# Notebook: Redesigning a Minibinder Against a Bacterial Restriction Endonuclease

The site has just one arginine, and in the sequence it comes right before a stretch rich in phenylalanine. A binder here has to answer a positive charge and cover a greasy helical surface at the same time. The target was a bacterial restriction endonuclease, one of the enzymes that cut DNA, or possibly one domain of it. The binder was a 65-residue minibinder.

Every structure and every binding outcome below was computed; none was measured.

Target sequence: MQLTGELNYRNAQAILDASRPGIIDEIEKILTHPAHTLEFENGGRQQNLSKQMQDWFADAGWQKEAFCFTIPNMRYDLLKWNIPIEIELGHQRLVFADFFEFMADFDKEEIPGAVMVVTGNPNRYGHSWHCSLDSTARKINAVRELFLVPVLVLGVDP

Starting design: MELVKRLKEILSNDPDIIVFADEDDEEGFLIIKDKKSGNRLVIFIFRDGGKYHVHALFLPSSDRR

The predicted pose of the binder on its target:
Amino acid sequence: MQLTGELNYRNAQAILDASRPGIIDEIEKILTHPAHTLEFENGGRQQNLSKQMQDWFADAGWQKEAFCFTIPNMRYDLLKWNIPIEIELGHQRLVFADFFEFMADFDKEEIPGAVMVVTGNPNRYGHSWHCSLDSTARKINAVRELFLVPVLVLGVDP
Amino acid sequence: MELVKRLKEILSNDPDIIVFADEDDEEGFLIIKDKKSGNRLVIFIFRDGGKYHVHALFLPSSDRR
């Protein structure tokens, strides 16, 4: 995949790297590895795209479907040490569950921040309604005074 | 979720509160900050398997941390 943009909310890149040195470089290398390409099926199942990407991280030692530390019935897509990743390649509405999980665990000091992986240009995924760097940035900006969790948002495209 | 939409409308009229809310048929999200205390109440509602699940967080002001 290609990294086509980022949003560094509340100094997340520096905070995450200070907490787990090299973690951001690892994430970006996994996403940009030449063998890591998405297979798009006719009829477009968004779970299949996220599952493919989760498998790339799992092969590098990330835990898939890890429980949120504070909320026992909610899960992160990926976790390594205490660094969660949420992959949002589907409909742009699903990011609020991610924000809720991040707020819960950040408030309890279980996580230092989080990473989100979204589309860079949603039209490269076939539709403008995909979760994107722009749509995620709009939501973060709308909650800026209220949402205090450091989050690195990575826009990726085929 | 009509209740989240109605709560947003009511709370947006209170000058002592900052509110963000958004919703559709599947989920609802609400953050309420009391300007005086800095305390926040966060509510997340979602449907799964035909059931509604409700999570709430009370987040004290960061000044206590």
């Amino acid at each position: 995949m290609q990294l086509t943009g980022e949003l560094n909310y509340r100094n997340a890149q520096a905070i995450l790297d200070a907490s787990r040195p090299g973690i951001i470089d690892e994430i970006e290398k996994i996403l940009t590895h030449p063998a890591h390409t998405l297979e798009f099926e006719n009829g477009g199942r968004q779970q299949n795209l996220s599952k493919q990407m989760q498998d790339w991280f799992a092969d590098a030692g990330w835990q898939k479907e890890a429980f949120c530390f504070t909320i026992p019935n909610m899960r992160y897509d990926l976790l390594k040490w205490n660094i969660p990743i949420e992959i949002e390649l589907g409909h742009q509405r699903l990011v609020f569950a991610d924000f809720f999980e991040f707020m819960a665990d950040f408030d309890k000091e279980e996580i230092p921040g989080a990473v989100m992986v979204v589309t860079g240009n949603p039209n490269r995924y076939g539709h403008s309604w995909h979760c994107s760097l722009d749509s995620t940035a709009r939501k973060i900006n709308a909650v800026r005074e209220l949402f205090l969790v450091p989050v690195l948002v990575l826009g990726v495209d085929p | 979720m009509e209740l989240v939409k109605r709560l947003k409308e009511i709370l947006s009229n209170d000058p002592d509160i900052i509110v963000f809310a958004d919703e559709d048929d599947e989920e609802g999200f609400l953050i309420i900050k009391d300007k005086k205390s800095g305390n926040r109440l966060v509510i997340f509602i979602f449907r799964d398997g035909g059931k509604y699940h409700v999570h709430a967080l009370f987040l004290p002001s960061s000044d206590r941390r």

The arginine is target Arg93. In the starting model, binder Asp24 formed a salt bridge with it. Binder Phe20, Phe29, Val42, Phe44 and Leu57, all on strands, covered target residues including Phe96, Phe100 and Met103. Binder Ile18, Ile31 and Lys33 packed against target Leu146, while the side chain of binder Arg40 hydrogen-bonded to that residue's backbone. Each mutant below was compared with the current lead, which at first was this starting design.

## Phe44 to Ser with Ala56 to Glu

Phe44, on binder strand 3, packed against target Met74, Phe96, Ala97 and Phe100. Ala56, on strand 4, only grazed target Phe100. The changes put a small polar side chain at 44 and a charged one at 56.

Our calculations indicated that the pair strongly disfavored complex formation, so the current lead stayed. The model gave no reliable placement for the mutant, leaving no new contacts to read. A likely reason is the loss of a large aromatic side chain from a greasy patch, though Glu56 may have contributed.

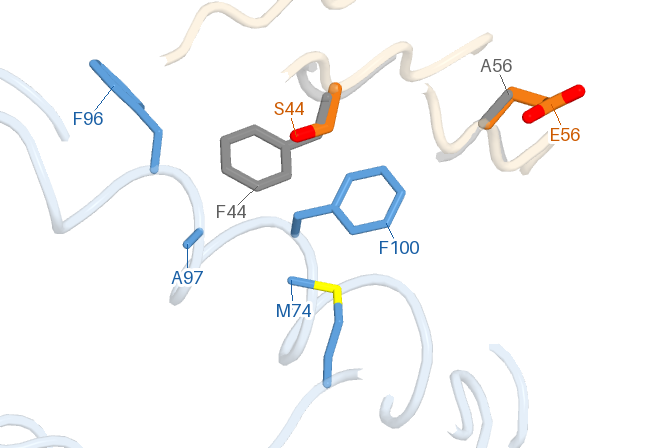
Phe44 to Ser and Ala56 to Glu, laid onto the earlier design's pose, with the old side chains gray, the new ones orange and target Met74, Phe96, Ala97 and Phe100 blue. Each close-up shows one of several predicted models, with close polar atoms joined by dashes; the description keeps to bonds found in a majority of the models.

## Ile18 to Trp with Asp24 to Glu

Ile18, on strand 1, packed against target Leu146. Asp24, in a loop, held the salt bridge with target Arg93. One change introduced a bulky aromatic; the other kept the negative charge on a longer side chain.

When binding to the target was examined for this mutant, the predicted result was a large loss relative to the current lead, which was kept. Trp18 still met target Leu146 and added Glu145, but Glu24 made no lasting contact, and binder Ile31 lost target Met103. The missing charge pairing at Arg93 probably contributed, but the two changes were not separated.

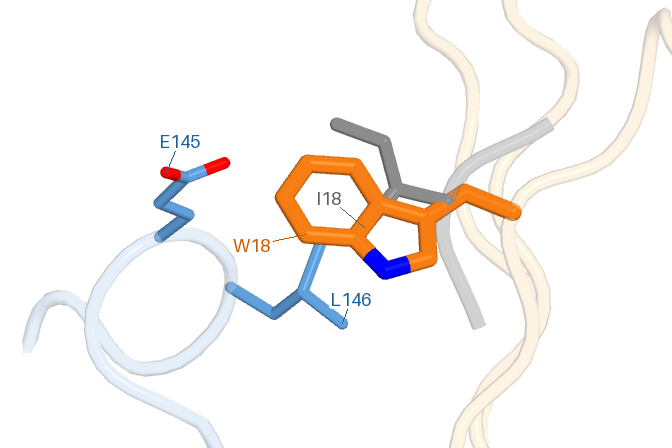
Ile18 to Trp beside target Glu145 and Leu146.

## Val42 to Asp with Arg65 to Lys

Val42, on strand 3, packed against target Phe100 and Met103. Arg65, at the end of the chain, had no lasting contact with the target. The first change swapped a greasy side chain for a charged one; the second kept a positive charge.

The predicted binding call was severely weakened relative to the current lead, and neither change was carried forward. No dependable pose emerged. Asp42 is the likelier cause, since a negative charge suits a hydrophobic surface poorly and Lys65 was a mild substitution away from the contacts.

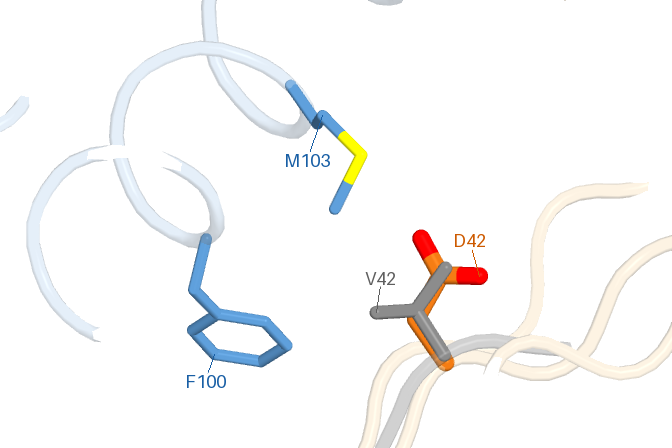
Val42 to Asp beside target Phe100 and Met103.

## Ile18 to Leu with Ser62 to Arg

Ile18 still packed against target Leu146 in the current lead. Ser62, in a loop near the binder's end, made no lasting contact. Leucine kept position 18 aliphatic, while arginine brought a positive charge to position 62.

The complex with this mutant was predicted to bind more tightly than the current lead. Both changes were carried forward. Leu18 touched target Glu145 as well as Leu146; Arg62 had no settled contact. The added Glu145 contact cannot be the whole explanation, because Trp18 had made it too in a much weaker mutant. The credit stayed shared.

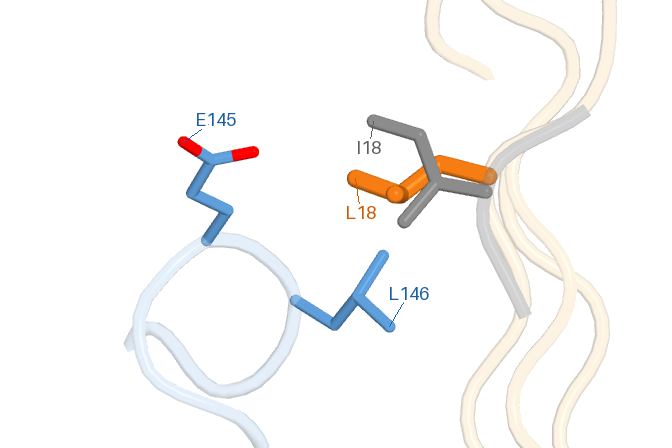
Ile18 to Leu beside target Glu145 and Leu146.

## Asp22 to Asn with Asp24 to Glu

In the new lead, Asp22 on strand 1 packed against target Phe96, and Asp24 in the loop had only a slight contact with target Arg93. Asparagine removed the charge at 22; glutamate kept it at 24.

Per the model, the pair probably lowered affinity for the target, and the current lead was retained. Asn22 kept its contact with Phe96, whereas Glu24 lost its touch on Arg93. Weaker complementarity to that positive charge may explain the decline, but the contact lost was small.

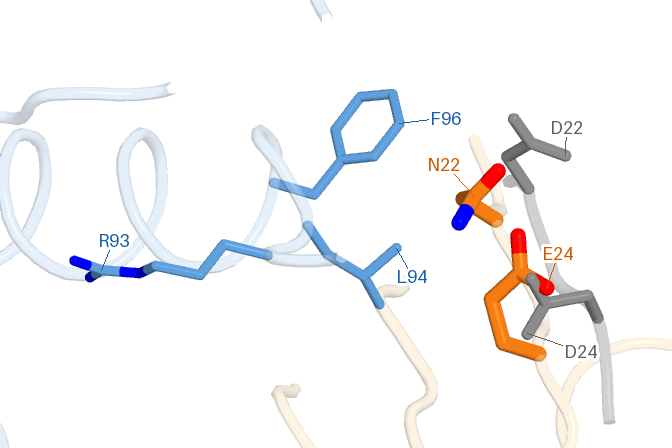
Asp22 to Asn and Asp24 to Glu beside target Arg93, Leu94 and Phe96.

## Val4 to Leu with Phe29 to Leu

Val4, on the binder's first helix, did not contact the target steadily. Phe29, on strand 2, packed against target Phe96 and Phe100. Both changes kept the side chains hydrophobic, but the one at 29 gave up an aromatic ring.

The pair was predicted to leave complex formation about the same, so the current lead did not change. Leu29 packed against target Phe96 and Phe99, while binder His55 lost target Met74. One greasy side chain plausibly stood in for another at 29. Leu4 remained out of contact.

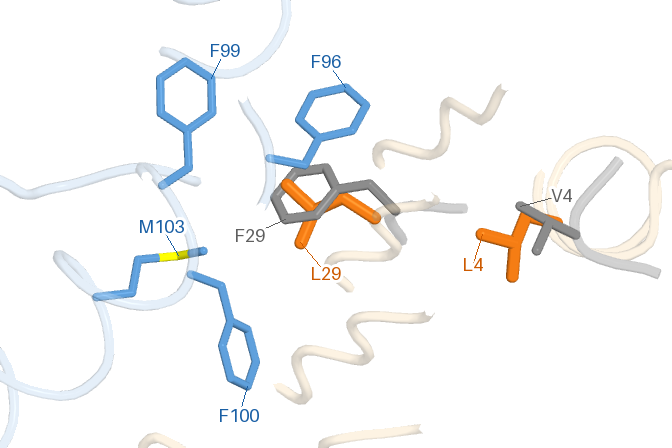
Phe29 to Leu and Val4 to Leu, with target Phe96, Phe99, Phe100 and Met103 drawn.

## Phe29 to Trp with Lys33 to Arg

Phe29 again faced target Phe96 and Phe100. Lys33, also on strand 2, packed against target Leu146. Tryptophan enlarged the aromatic group at 29, and arginine preserved the positive charge at 33.

Our calculations indicated that these changes strongly disfavored complex formation. The current lead stood. The model could not place the mutant with confidence. The extra bulk of Trp29 may have been hard to accommodate, but Arg33 cannot be cleared of blame.

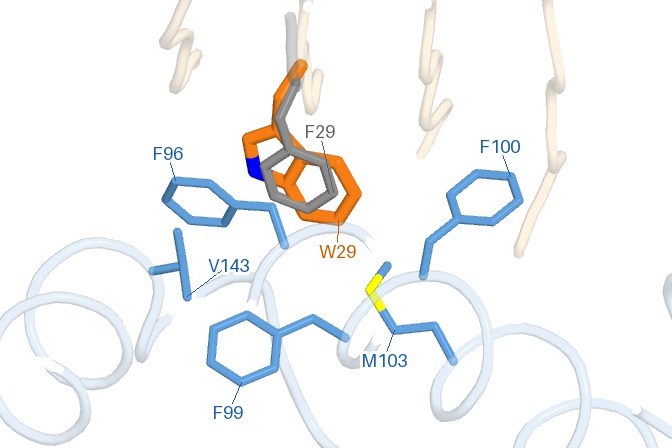
Phe29 to Trp beside target Phe96, Phe99, Phe100, Met103 and Val143.

## Asp24 to Asn with Leu57 to Ser

Asp24 still touched target Arg93 lightly. Leu57, on strand 4, packed against target Phe100, Met103 and Ala104. The changes removed a negative charge from the loop and a greasy side chain from the strand.

Examined for binding, this mutant showed a large predicted loss against the current lead, and neither change was kept. Its pose was too uncertain to interpret. Serine's small, polar side chain was probably a poor replacement at the hydrophobic patch, though losing the charge at 24 may also have hurt.

## Phe44 to Met with Leu57 to Trp

Phe44 packed against target Phe96, Ala97 and Phe100, and Leu57 against Phe100, Met103 and Ala104. Both replacements were largely hydrophobic: methionine gave up the ring at 44, and tryptophan added bulk at 57.

The predicted binding call was again far weaker than for the current lead, which remained in place. No trustworthy arrangement was found. Because both new side chains were greasy, lost hydrophobicity is an unlikely explanation; a mismatch in size or shape is more plausible. The pair did not show which position mattered more.

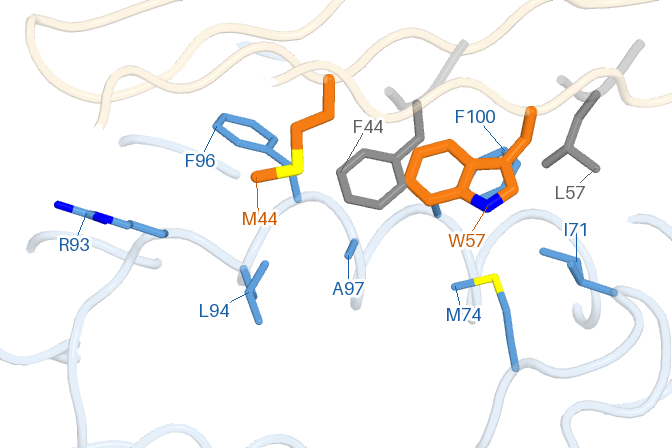
Phe44 to Met and Leu57 to Trp, with target Ile71, Met74, Arg93, Leu94, Phe96, Ala97 and Phe100 drawn.

## Glu23 to Asp with Glu27 to Ile

Glu23, on strand 1, had no lasting target contact. Glu27, on strand 2, packed against target Arg93. Aspartate shortened an acidic side chain; isoleucine replaced the other acid with a greasy one.

The complex with this mutant was predicted to bind more tightly than the current lead, and both changes were carried forward. Ile27 packed against target Arg93 and Leu94, while Asp23 just reached Arg93. Elsewhere, binder Asp22 gained a salt bridge with Arg93, Asp24 packed against it, and Arg62 formed a salt bridge with target Asp107. Greasy contact at Leu94 alongside better charge pairing may explain the gain, with credit shared between the changes.

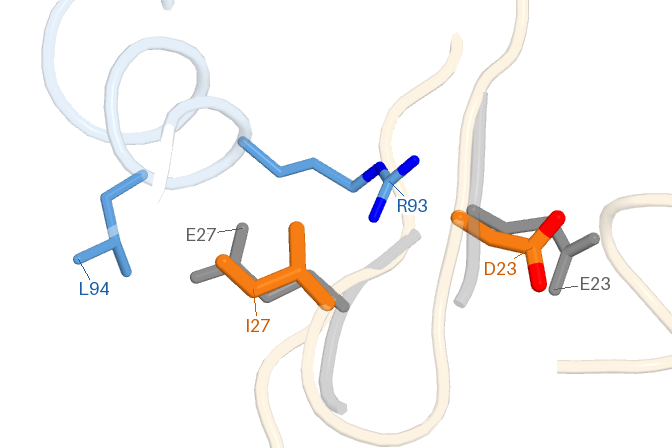
Glu27 to Ile and Glu23 to Asp beside target Arg93 and Leu94.

## Asp24 to Glu with His55 to Leu

In this lead, Asp24 packed against target Arg93 and formed a salt bridge with it. His55, on strand 4, packed against target Phe100. The changes lengthened the acid and replaced a polar ring with an aliphatic chain.

Per the model, the pair probably lowered affinity, and the current lead was kept. Glu24 still packed against Arg93, but its salt bridge was gone, as was that of binder Asp22. Leu55 added target Met74, and binder Phe29 added Phe100, while Ile27 lost Leu94. Weaker charge pairing at Arg93 is a reasonable explanation, though His55's loss may have mattered.

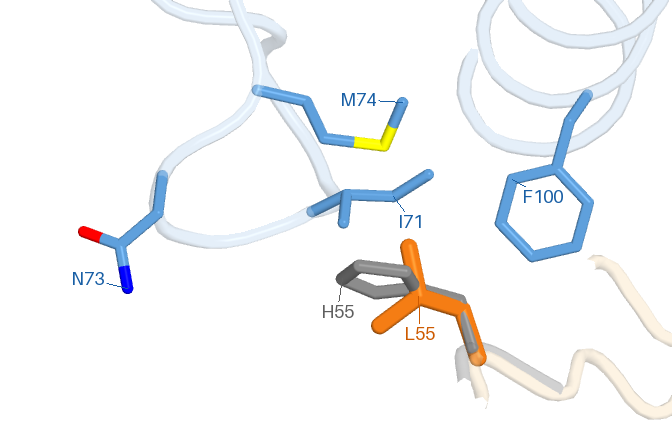
His55 to Leu beside target Ile71, Asn73, Met74 and Phe100.

## Phe20 to Met with Ile31 to Val

Phe20, on strand 1, packed against target Phe96, Ala142 and Val143. Ile31, on strand 2, packed against Met103, Val143 and Leu146. Methionine removed a ring; valine trimmed an aliphatic side chain.

The pair was predicted to disfavor complex formation, and the current lead held. Met20 shifted to target Val143, Glu145 and Leu146, and Val31 lost Val143. Asp22 lost its salt bridge with Arg93 despite new packing on Ala142. Ile27 exchanged Leu94 for Phe96, Phe29 gained Phe100, and Leu18 lost Glu145. The lost aromatic contact with Phe96 may have contributed, but this wider rearrangement prevents a firm assignment.

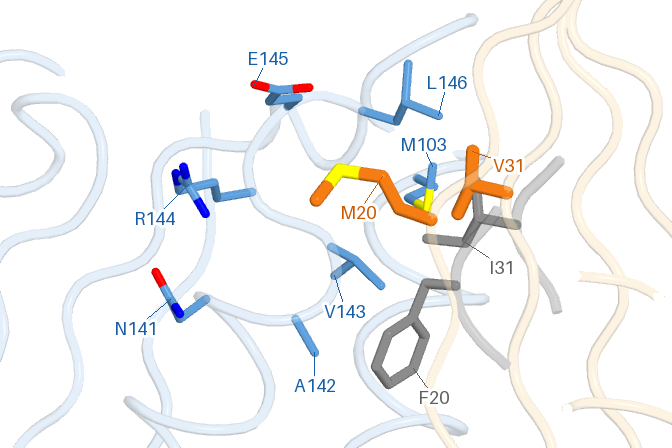
Phe20 to Met and Ile31 to Val, with target Met103, Asn141, Ala142, Val143, Arg144, Glu145 and Leu146 drawn.

## Asp24 to Glu with Phe29 to Leu

Asp24 held its salt bridge with target Arg93, and Phe29 packed against target Phe96 and Met103. The changes retained the acid's charge and the hydrophobic character at 29.

Our calculations indicated that this combination strongly disfavored complex formation. Neither change was adopted. Glu24 lost steady contact, Asp22 lost its salt bridge, Leu29 kept only Phe96, and binder Ile31 lost Val143. The weakened charge pairing probably contributed; Leu29 had been tolerated in an earlier background.

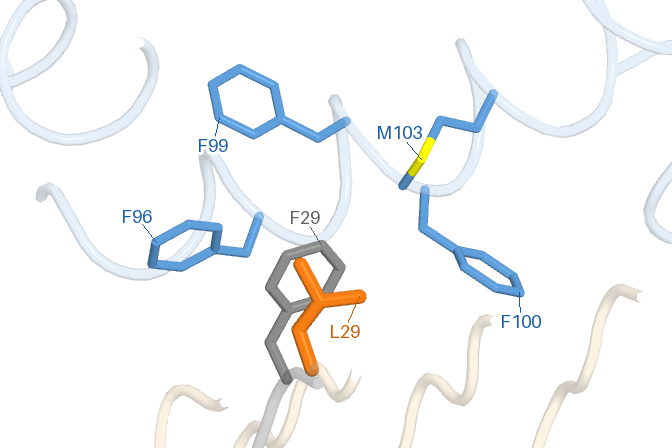
Phe29 to Leu beside target Phe96, Phe99, Phe100 and Met103.

## Phe29 to Asp with Phe44 to Leu

Phe29 packed against target Phe96 and Met103, and Phe44 against Phe96, Ala97 and Phe100. One change placed a negative charge on strand 2; the other replaced an aromatic ring on strand 3 with a smaller greasy group.

Examined for binding, the mutant was predicted to be far poorer than the current lead, which stayed. The model reached no reliable pose. Asp29's charge was probably unfavorable beside these hydrophobic residues, but the result could not separate it from the lost ring at 44.

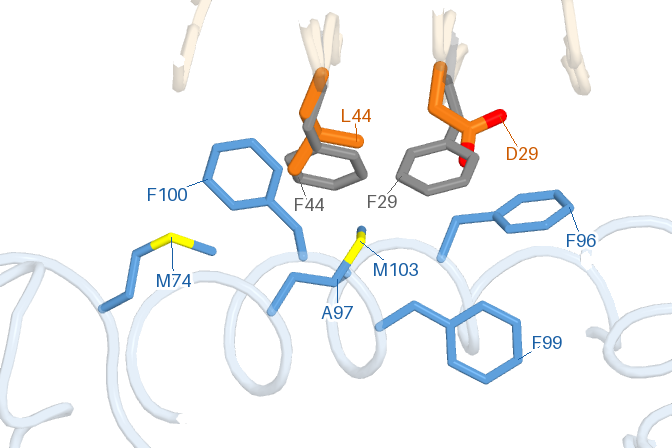
Phe44 to Leu and Phe29 to Asp, laid onto the earlier design's pose, with target Met74, Phe96, Ala97, Phe99, Phe100 and Met103 drawn.

## Asp22 to Asn with Phe29 to Leu

Asp22 packed against target Arg93 and Phe96 and formed a salt bridge with Arg93. Phe29 touched target Phe96 and Met103. The changes removed one charge and one aromatic ring.

The predicted binding call was essentially unchanged from the current lead, and neither change was carried forward. Asn22 kept Phe96 but lost Arg93. Leu29 reached Phe96, Phe99, Phe100 and Met103, while Ile31 lost Val143, Phe44 lost Phe96 and Leu57 lost Met103. Leu29's broader greasy contact may have offset the losses.

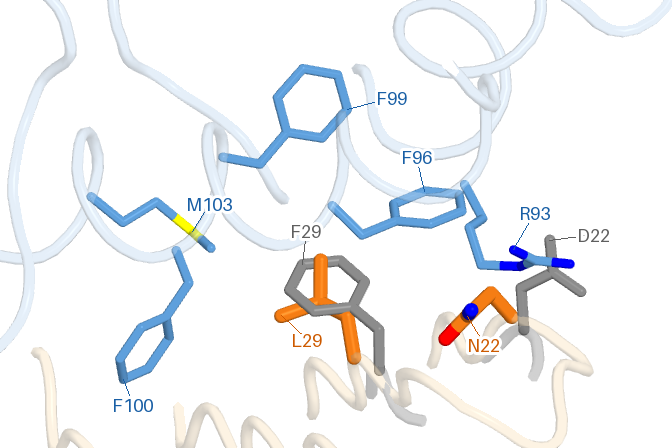
Phe29 to Leu and Asp22 to Asn, with target Arg93, Phe96, Phe99, Phe100 and Met103 drawn.

## Phe29 to Leu with His55 to Leu

Phe29 packed against target Phe96 and Met103; His55 packed against target Phe100. Both positions received leucine, removing an aromatic ring from each.

The complex with this mutant was predicted to bind far less tightly than the current lead, which was retained. Leu29 kept Phe96 but lost Met103, and Leu55 still met Phe100. Binder Ile27 lost Leu94, Ile31 lost Val143 and Phe44 lost Phe96. These contacts do not fully explain so large a drop.

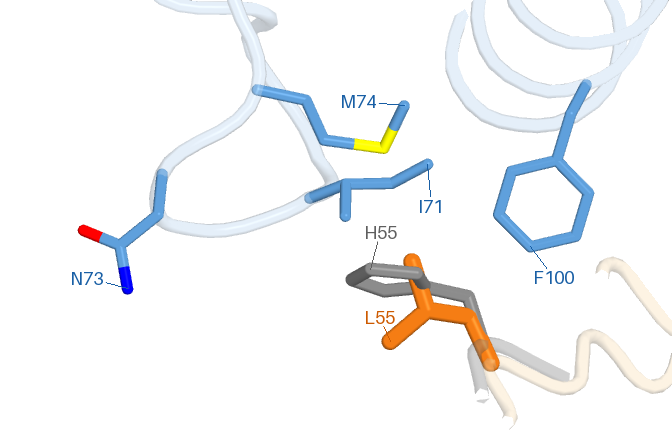
His55 to Leu beside target Ile71, Asn73, Met74 and Phe100.

## Leu18 to Tyr with Phe29 to Ser

Leu18 packed against target Glu145 and Leu146, and Phe29 against Phe96 and Met103. Tyrosine added an aromatic ring and a hydroxyl at 18; serine left a small polar group at 29.

Per the model, the pair probably lowered affinity by a wide margin, and the current lead remained. The mutant's placement was not credible enough to read contacts. Loss of greasy surface at 29 is a likely contributor, with Tyr18's share unresolved.

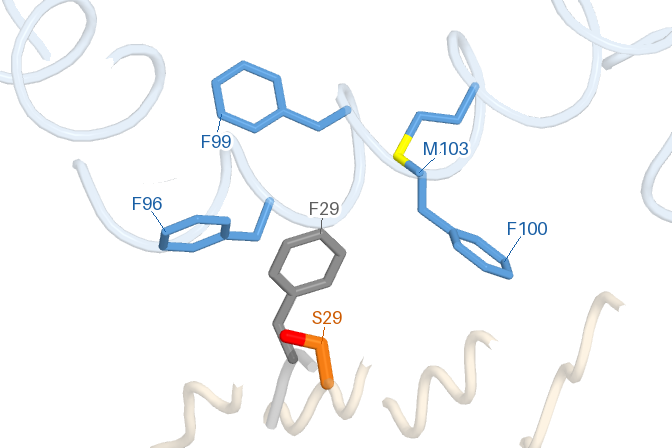
Phe29 to Ser beside target Phe96, Phe99, Phe100 and Met103.

## Asp22 to Tyr with Phe29 to Tyr

Asp22 held its salt bridge with target Arg93 and also packed against Phe96. Phe29 touched Phe96 and Met103. The changes replaced an acid with a neutral aromatic and added a hydroxyl to an existing ring.

The pair was predicted to disfavor complex formation, so the current lead stood. Tyr22 still packed against Arg93 and Phe96, without the salt bridge. Tyr29 met Phe96 and Phe100. Ile27 exchanged Leu94 for Phe96, Ile31 lost Met103, and Phe44 lost Phe96. Losing the charge at 22 is not a sufficient explanation, since the Asn22 mutant had held level; the added hydroxyl at 29 may have suited the greasy surface poorly.

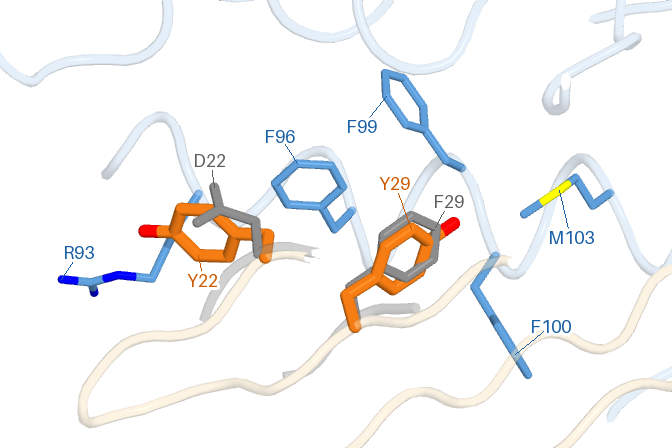
Phe29 to Tyr and Asp22 to Tyr, with target Arg93, Phe96, Phe99, Phe100 and Met103 drawn.

## Phe20 to Trp with Leu59 to His

Phe20 packed against target Phe96, Ala142 and Val143. Leu59, on strand 4, packed against target Met103 and Asp107. The changes enlarged the aromatic at 20 and replaced an aliphatic side chain at 59 with a more polar ring.

Our calculations indicated that the pair strongly disfavored complex formation, leaving the current lead in place. The model offered no confident arrangement. Extra bulk at 20 and reduced hydrophobicity at 59 are both plausible causes, but they were not separated.

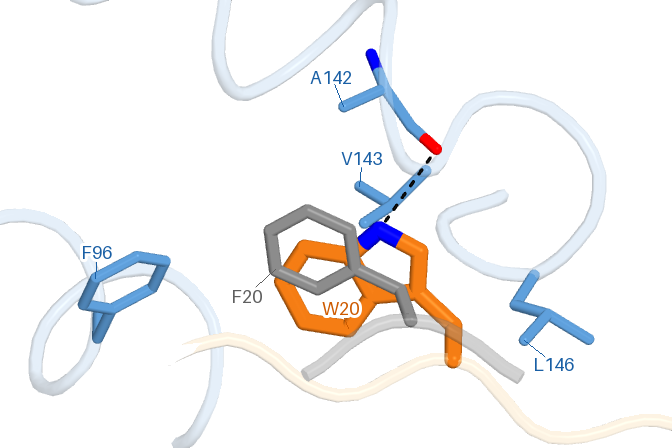
Phe20 to Trp beside target Phe96, Ala142, Val143 and Leu146.

## The final lead

The best design overall combined Ile18 to Leu, Glu23 to Asp, Glu27 to Ile and Ser62 to Arg. It was predicted to bind far better than the starting design, with a confident modelled interface. Binder Asp22 and Asp24 both formed salt bridges with target Arg93. Binder Arg62 formed salt bridges with target Asp107 and Glu109, and its side chain hydrogen-bonded to the Asp107 backbone.

Final design: MELVKRLKEILSNDPDILVFADDDDEIGFLIIKDKKSGNRLVIFIFRDGGKYHVHALFLPSRDRR

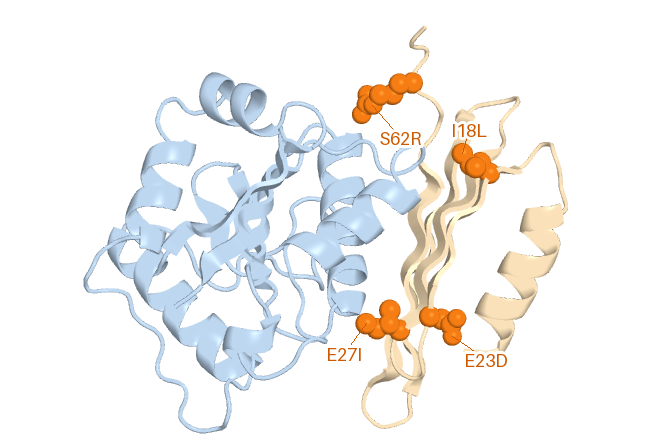
The whole final complex, with the target pale blue, the binder pale orange and the side chains that differ from the start shown as orange spheres.

## What this target wants from a binder

The predictions favor a greasy center with charges matched around it. Binder positions 20, 29, 31, 42, 44, 57 and 59 carry the hydrophobic interface. Phenylalanine is the safest choice at 20 and 44, since every replacement tried there came in a weaker mutant. Position 29 favors phenylalanine, or leucine in some backgrounds; mutants with Trp, Tyr, Ser or Asp there all lost ground. Aliphatic side chains are favored at 31, 42, 57 and 59. Polar, charged or oversized replacements at this center are best avoided, although paired changes leave their individual costs uncertain.

Target Arg93 favors nearby acids. Aspartate at 24 looks preferable to glutamate, which appeared only in weaker mutants, always with another change. Asp22 can contribute a salt bridge, but its charge may be dispensable when other contacts compensate. Isoleucine at 27 is favored for reaching target Leu94, with the caveat that it arrived together with Asp23.

Leucine at 18 suits the surface near target Leu146, and arginine at 62 can answer target Asp107 and Glu109; their shared gain was not divided. Keeping His55 is also favored, though its leucine replacement was never tested alone. Arg40 and Lys33 complete the contacts around Leu146. Arg40 was never varied, and Lys33 changed only alongside Trp29, so how much either matters remains open.